# A minibinder on the helical surface of a MarR regulator

The surface this binder covers is built mostly from helices, with a short stretch of loop, and mixes aromatic and aliphatic side chains with threonines, glutamines and glutamates. It belongs to a MarR family DNA-binding transcriptional regulator from Eubacteriales.

Target sequence: MQRMEKLEGMDGRYLAFGLLFAASNRLETVGDRYLEELTAKQWYLLLCLTTFFERPPTLSQLAEQMGSSRQNVKQLALKLEKKGFVALMRDESDRRALRVGPTEQLAAYQARRQERDGAFVEQLFAGVAPEELAAANRLLLALCNRLEEMER

Starting binder, 68 residues: MSEEARRRARRAVKELAREVRRAEEAGDELLAKLYYFALFLVAGRLYYSEGAKDSRDVRRGVERVLEE

Structure prediction before any mutation:
């Protein structure tokens, strides 16, 4: 019996639960190698930073956008600062708050890497039918919404 | 980036912009953010191929499309 046929007899919810962790871990491992100078988590931080914020956000604002803890985001940002991709700054109105700003080195890096990094996403989903992708997106969105409800 | 790929990206940018607007009108903040993230990535690939220098150039283009 093929591995897929053996798994058909399992409760689909428990299978999906396990696959979320497995796929996420595999994406991180493969992504880390593909990105070369960045880990997948560092890459995601930088994408959120440059996508959602016209002005440097606080660590808390960035963490909320990423769906991660402030402490995790701070650790990622410190490593990125050592690489020269971000600068951590005290907030002018609240000295306990740190803001994260992109650097000109990051701008140059992203421009140089844009095609290769974008191709990773396209390659990851190569051969996936549009209806499968739409169904997966609906499921993942529903799970994100449910998890938010469970936090209340 | 080929001319065919640019044409596909231009269509995707317009479609994603419509989805962002639709999600915002529906008050679906999470969905709007997810579509905006996708829009920015696709637009970035297109606009960098057309001479954009950084994410600020990409953002200006995205904002223009969202106003349409």
């Amino acid at each position: 019996m093929q591995r897929m046929e053996k798994l058909e007899g399992m409760d689909g919810r428990y299978l999906a639960f396990g696959l979320l962790f497995a796929a996420s871990n595999r994406l991180e491992t493969v992504g880390d190698r593909y990105l070369e100078e960045l880990t997948a988590k560092q890459w995601y931080l930088l994408l959120c930073l440059t996508t959602f914020f016209e002005r440097p956000p606080t660590l808390s604002q960035l963490a909320e956008q990423m769906g991660s803890s402030r402490q995790n985001v701070k650790q990622l940002a410190l490593k990125l600062e050592k690489k020269g991709f971000v600068a951590l700054m005290r907030d002018e109105s609240d000295r306990r708050a740190l803001r994260v700003g992109p650097t000109e080195q990051l701008a140059a890096y992203q421009a140089r890497r844009q095609e290769r990094d974008g191709a990773f996403v396209e390659q990851l989903f190569a051969g996936v039918a549009p209806e499968e992708l739409a169904a997966a997106n609906r499921l993942l969105l529903a799970l994100c919404n449910r998890l938010e409800e469970m936090e209340r | 980036m080929s001319e065919e790929a640019r044409r596909r990206a231009r269509r995707a940018v317009k479609e994603l912009a419509r989805e962002v607007r639709r999600a915002e009108e529906a008050g679906d903040e999470l969905l709007a953010k997810l579509y905006y993230f996708a829009l920015f990535l696709v637009a970035g690939r297109l606009y960098y191929s057309e001479g954009a220098k950084d994410s600020r150039d990409v953002r200006r283009g995205v904002e223009r499309v969202l106003e349409e």

All structures here are computed, and every effect on binding is a judgment drawn from a prediction of the interface, not a measurement. Each trial makes one edit to the template, meaning the best design so far.

## Helix 2 beside the target's Leu141

Q: The binder's Leu34 only grazes the target's Leu141. What does L34H do?

A: The calculation favors it, and His34 enters the template. The histidine settles against Leu141, and nearby the binder's Lys33 gains contact with the target's Phe52. The flat ring may fit here better than a branched chain, helping this part of the helix to seat.

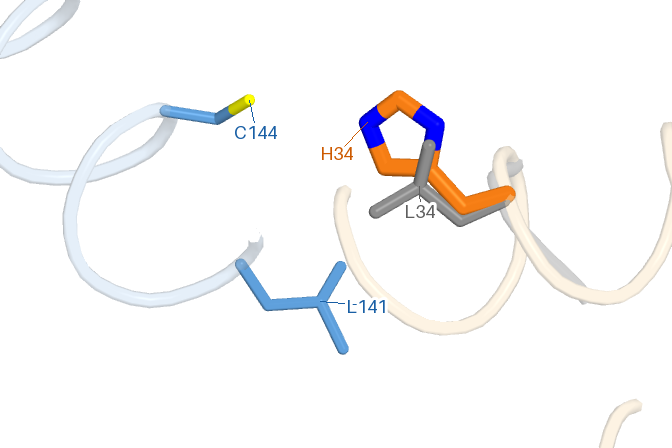
L34H beside the target's Leu141 and Cys144, with the old side chain gray, the new one orange and target residues blue. Each close-up shows one of several predicted models, with close polar atoms joined by dashes; the text goes by what most predictions agree on, which may be fewer bonds.

Q: The binder's Leu31 rests against that same Leu141. How does L31Y fare?

A: The calculation sees little difference, so Leu31 stays. Tyrosine keeps the contact but finds no new partner, which suggests that either side chain supplies enough nonpolar surface.

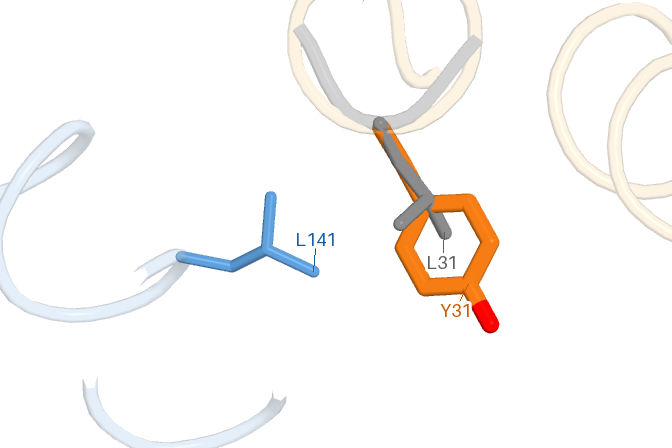
L31Y with the target's Leu141.

## Around the target's Thr50 and Phe52

Q: Ser55, on the binder's helix 3, lies against the target's Thr50. What follows from S55E?

A: This edit is disfavored by the calculation. Glutamate still reaches Thr50, but the binder's Phe37 loses touch with the target's Thr51. A longer, charged side chain may be awkward in this space and nudge the binder out of position.

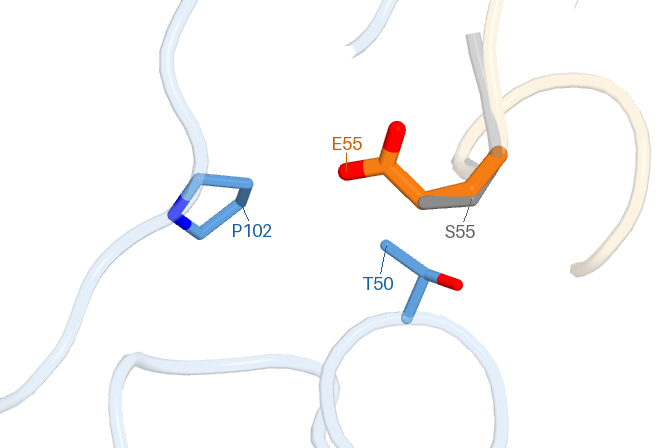
S55E with the target's Thr50 and Pro102.

Q: The binder's Phe37 sits among the target's Tyr44, Leu47, Thr51 and Phe52. What happens with F37H?

A: It is strongly disfavored, and the prediction can no longer place the binder reliably. Histidine is also a ring, but a smaller, more polar one. It probably fills this largely hydrophobic site poorly, and burying its nitrogens without partners would be costly.

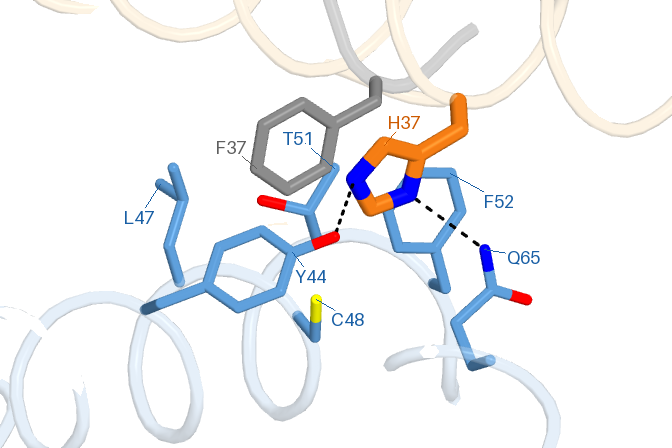
F37H among the target's Tyr44, Leu47, Cys48, Thr51, Phe52 and Gln65.

Q: The binder's Lys33 lies along the target's Phe52 and Gln65 and hydrogen-bonds to the Gln65 backbone. What comes of K33L?

A: The calculation disfavors it heavily, giving no trustworthy arrangement of the complex. Lysine can do two jobs, covering a ring with its carbon chain while its amine donates a hydrogen bond. Leucine can do only the first, a likely reason for the drop.

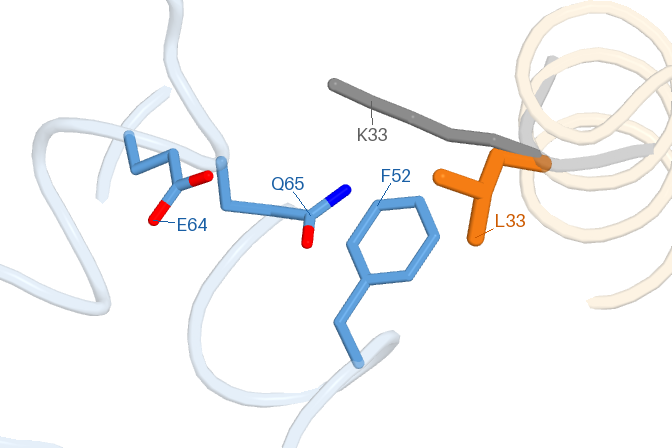
K33L, laid onto the template's pose, with the target's Phe52, Glu64 and Gln65.

Q: Lys53, in a binder loop, just brushes the target's Ala107. And K53I?

A: It too is strongly disfavored, and the binder's placement becomes uncertain. So faint a contact does not explain the result. Isoleucine, branched close to the backbone, might disturb the loop, or the positive charge might matter from a distance.

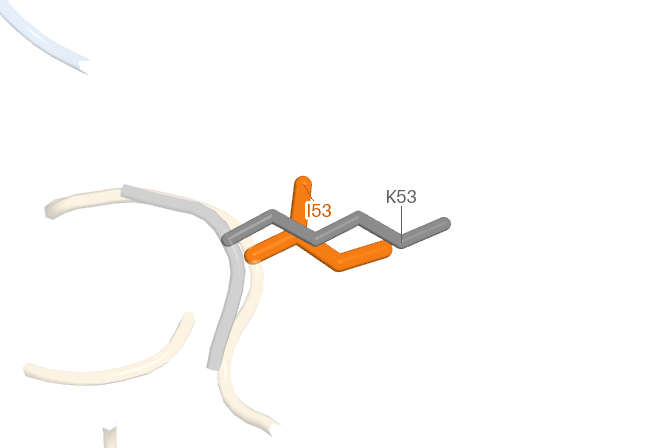
K53I, laid onto the template's pose, with no target residue near enough to draw.

## Facing the target's Gly118 and Glu122

Q: The binder's Arg45 lies over the target's Gly118 and forms a salt bridge with Glu122. What is the effect of R45F?

A: The calculation comes down hard against it, and no dependable pose emerges. A phenyl ring could in principle cover the glycine, but it offers nothing to a carboxylate. The missing charge is a plausible cause in this acidic neighborhood.

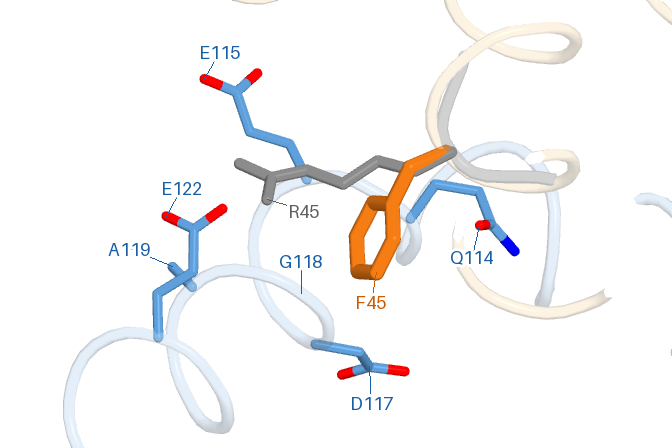
R45F, laid onto the template's pose, with target residues including Glu115, Asp117, Gly118 and Glu122.

Q: With Arg45 still in the template, contacting Gly118 and Glu122, what about the polar replacement R45N?

A: Again the edit is strongly disfavored. Asparagine only skims the target's Gln114 and Gly118, and the salt bridge is gone. Taken together, these trials suggest that neither bulk nor polarity is enough: the position seems to need reach and positive charge.

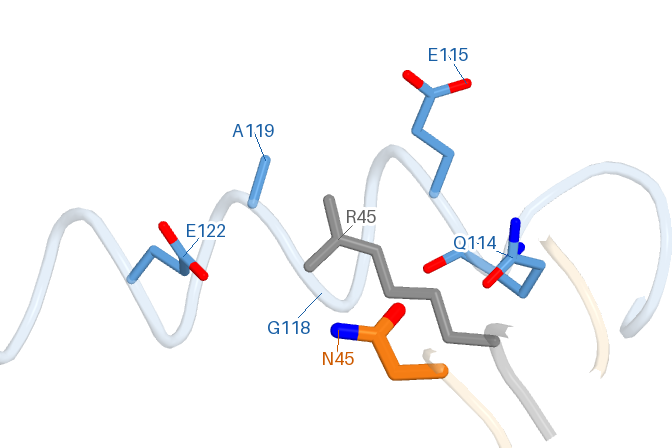
R45N with the target's Gln114, Glu115, Gly118, Ala119 and Glu122.

## The target's Thr50 to Glu54 and the binder's loop

Q: Arg59, on the binder's helix 3, hydrogen-bonds to the backbone of the target's Thr50, Thr51 and Phe53, and leans on Glu54. How is R59E received?

A: It is disfavored by a wide margin, leaving the docking unresolved. Arginine can donate hydrogen bonds to several backbone carbonyls at once. Glutamate cannot, and it probably adds repulsion from the target's Glu54.

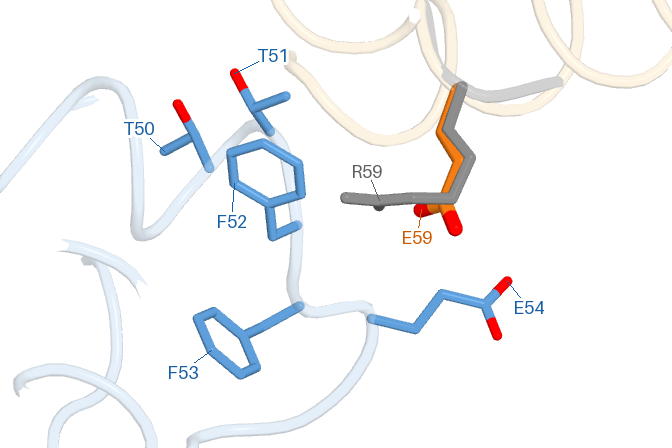
R59E, laid onto the template's pose, with the target's Thr50 through Glu54.

Q: The binder's Phe40 presses against the target's Thr51. Where does F40Y lead?

A: The calculation disfavors it. Tyrosine keeps the Thr51 contact and even adds a hydrogen bond to the Thr50 backbone, so the contacts alone do not account for the decline. Perhaps the hydroxyl costs more to strip of water, or to accommodate, than its bond returns.

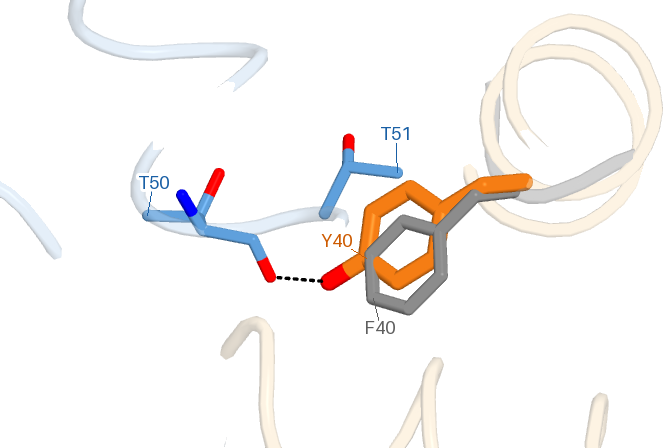
F40Y with the target's Thr50 and Thr51.

Q: The binder's loop residue Asp54 is at the edge of contact with the target's Ala107. What does D54N bring?

A: The calculation is essentially indifferent, and the template keeps Asp54. Asparagine makes the same glancing contact. With the shape preserved, the negative charge appears to matter little.

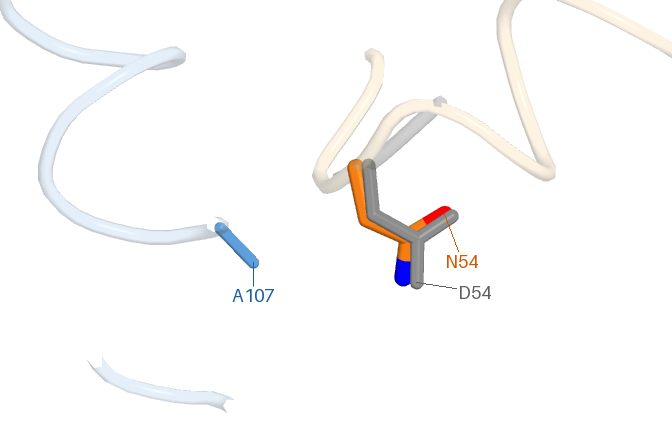
D54N with the target's Ala107.

## Along the body of helix 2

Q: The binder's Gly44 makes marginal contact with the target's Gln114. How does G44A turn out?

A: It is favored, and Ala44 is carried forward alongside His34. The Gln114 contact remains marginal, but the neighboring Arg45 gains a salt bridge to the target's Glu115. Alanine suits a helix better than glycine does, so it may help by steadying the backbone that presents the arginine.

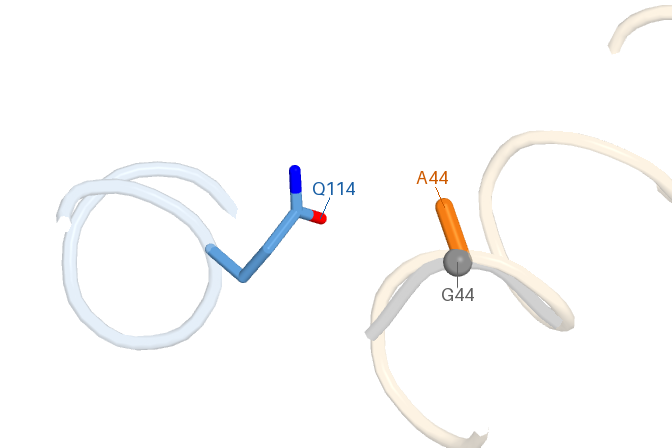
G44A with the target's Gln114.

Q: The binder's Tyr36 covers the target's Thr51 and Phe52. What is the verdict on Y36L?

A: The calculation strongly disfavors it and cannot settle on a pose. Leucine is hydrophobic, but it lacks tyrosine's length, flat face and hydroxyl. The broad ring is probably what spans these target residues, although this trial cannot separate ring from hydroxyl.

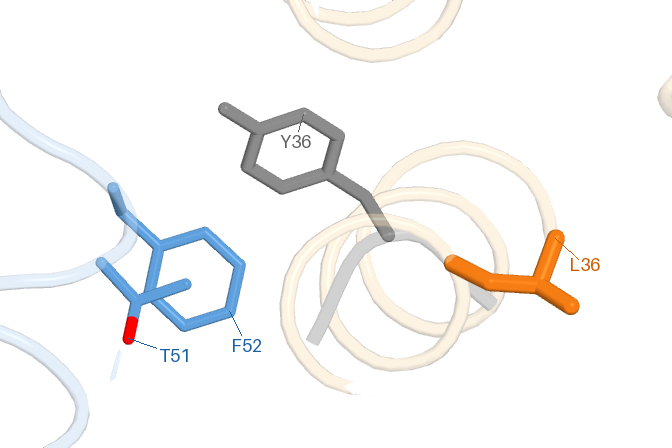
Y36L with the target's Thr51 and Phe52.

Q: The binder's Leu41 nestles against the target's Leu47. What results from L41Q?

A: Glutamine is favored by the calculation, and Gln41 joins the template. It retains the Leu47 contact and hydrogen-bonds to the target's Thr51, while the binder's Phe37 lets go of Thr51 and its Phe40 of Thr50. A carbon stem with a polar tip seems to match a site where leucine and threonine adjoin, enough to outweigh those losses.

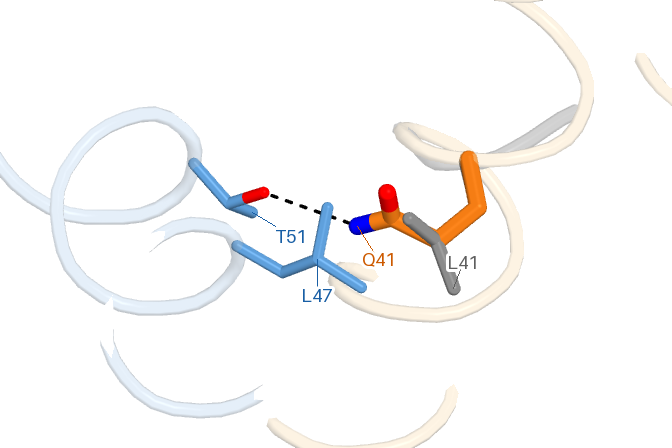
L41Q with the target's Leu47 and Thr51.

## Charged side chains on helices 2 and 3

Q: The binder's Arg59 still bonds to the backbone of the target's Thr50, Thr51 and Phe53, and touches Glu54. What does R59S do?

A: The calculation disfavors it. Serine makes only fleeting contact with Glu54 and none of the backbone hydrogen bonds. The penalty is milder than for R59E, though against a different template, which fits the idea that losing the bonds hurts and a negative charge hurts further.

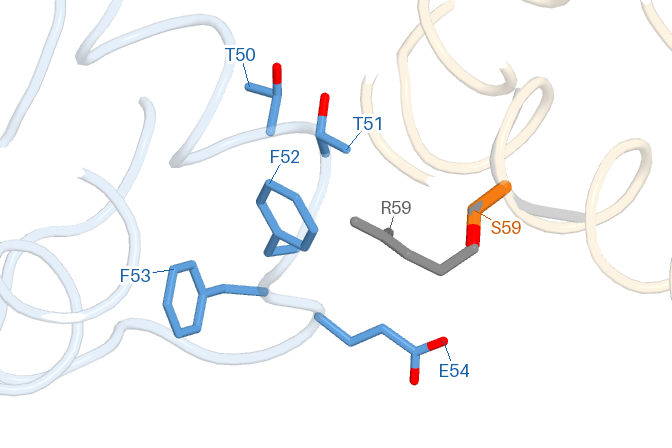
R59S with the target's Thr50 through Glu54.

Q: Glu29, on the binder's helix 2, has no lasting contact with the target. How does E29R compare?

A: It comes out about level in the calculation, and Glu29 remains. Arginine finds no stable partner either, presumably why even a reversed charge passes unnoticed.

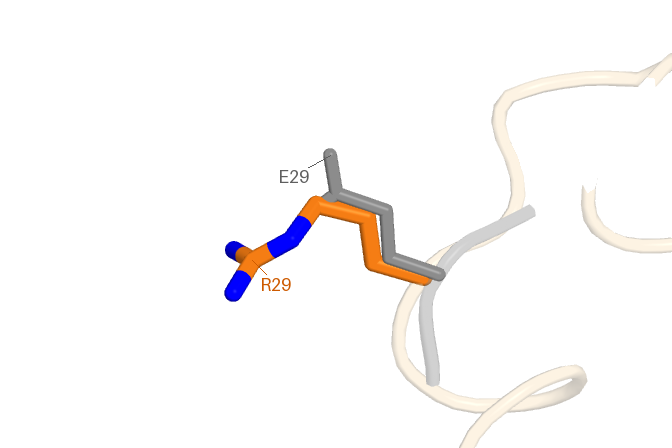
E29R, with no target residue close enough to draw.

Q: Glu67, on the binder's helix 3, likewise lacks a persistent target contact. What of E67R?

A: It is neither favored nor disfavored, and the template is unchanged. Arg67 also stays clear of the target. Added positive charge seems to earn little without a partner in reach.

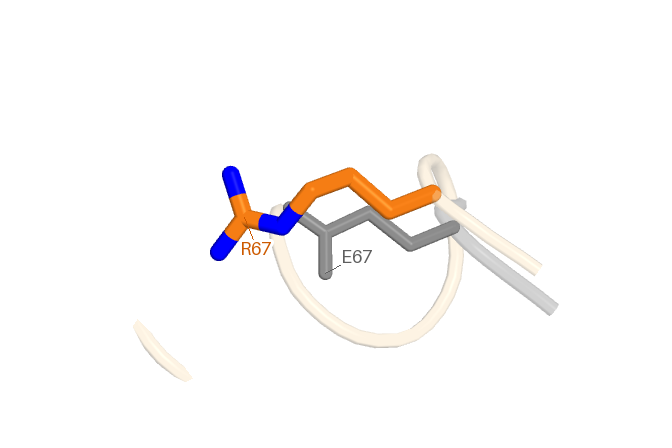
E67R, with no target residue within drawing range.

## What the target's surface asks for

The best design carries L34H+G44A+L41Q. The calculation favors it by a large margin over the start, and its interface is predicted with confidence.

Final sequence: MSEEARRRARRAVKELAREVRRAEEAGDELLAKHYYFALFQVAARLYYSEGAKDSRDVRRGVERVLEE

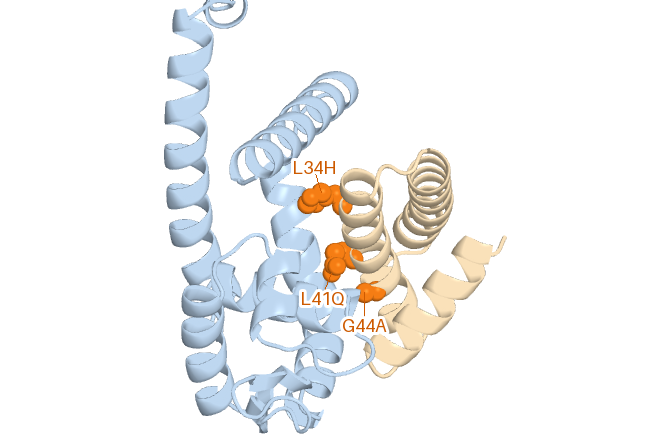
The whole final complex, with the target pale blue, the binder pale orange and side chains that differ from the start as orange spheres.

The predictions favor an aromatic center on the binder's helix 2: Phe37 against the target's Tyr44, Leu47 and Phe52, Tyr36 across Thr51 and Phe52, and Phe40 on Thr51. Beside them, the binder's Gln41 serves both Leu47 and Thr51, and His34 and Leu31 cover the target's Leu141, with tyrosine also tolerated at 31. The binder's Leu30 meets Cys144, Asn145 and Glu148, and its Tyr48 meets Ala111 and Gln114, though neither is tested.

Around this center, the predictions favor long, positive binder side chains with definite partners: Lys33 for the target's Gln65 backbone, Arg45 for Glu122, and Arg59 for the backbone of Thr50, Thr51 and Phe53. They also prefer alanine to glycine at binder position 44, although the accompanying bridge from Arg45 to the target's Glu115 does not persist in the final model.

On the binder, the predictions argue against removing those positive charges, shrinking the rings at 36 and 37, adding a hydroxyl at 40, or placing isoleucine at 53 or glutamate at 55. The charge changes tried at 29, 54 and 67, where contact is faint or absent, leave predicted binding about where it was.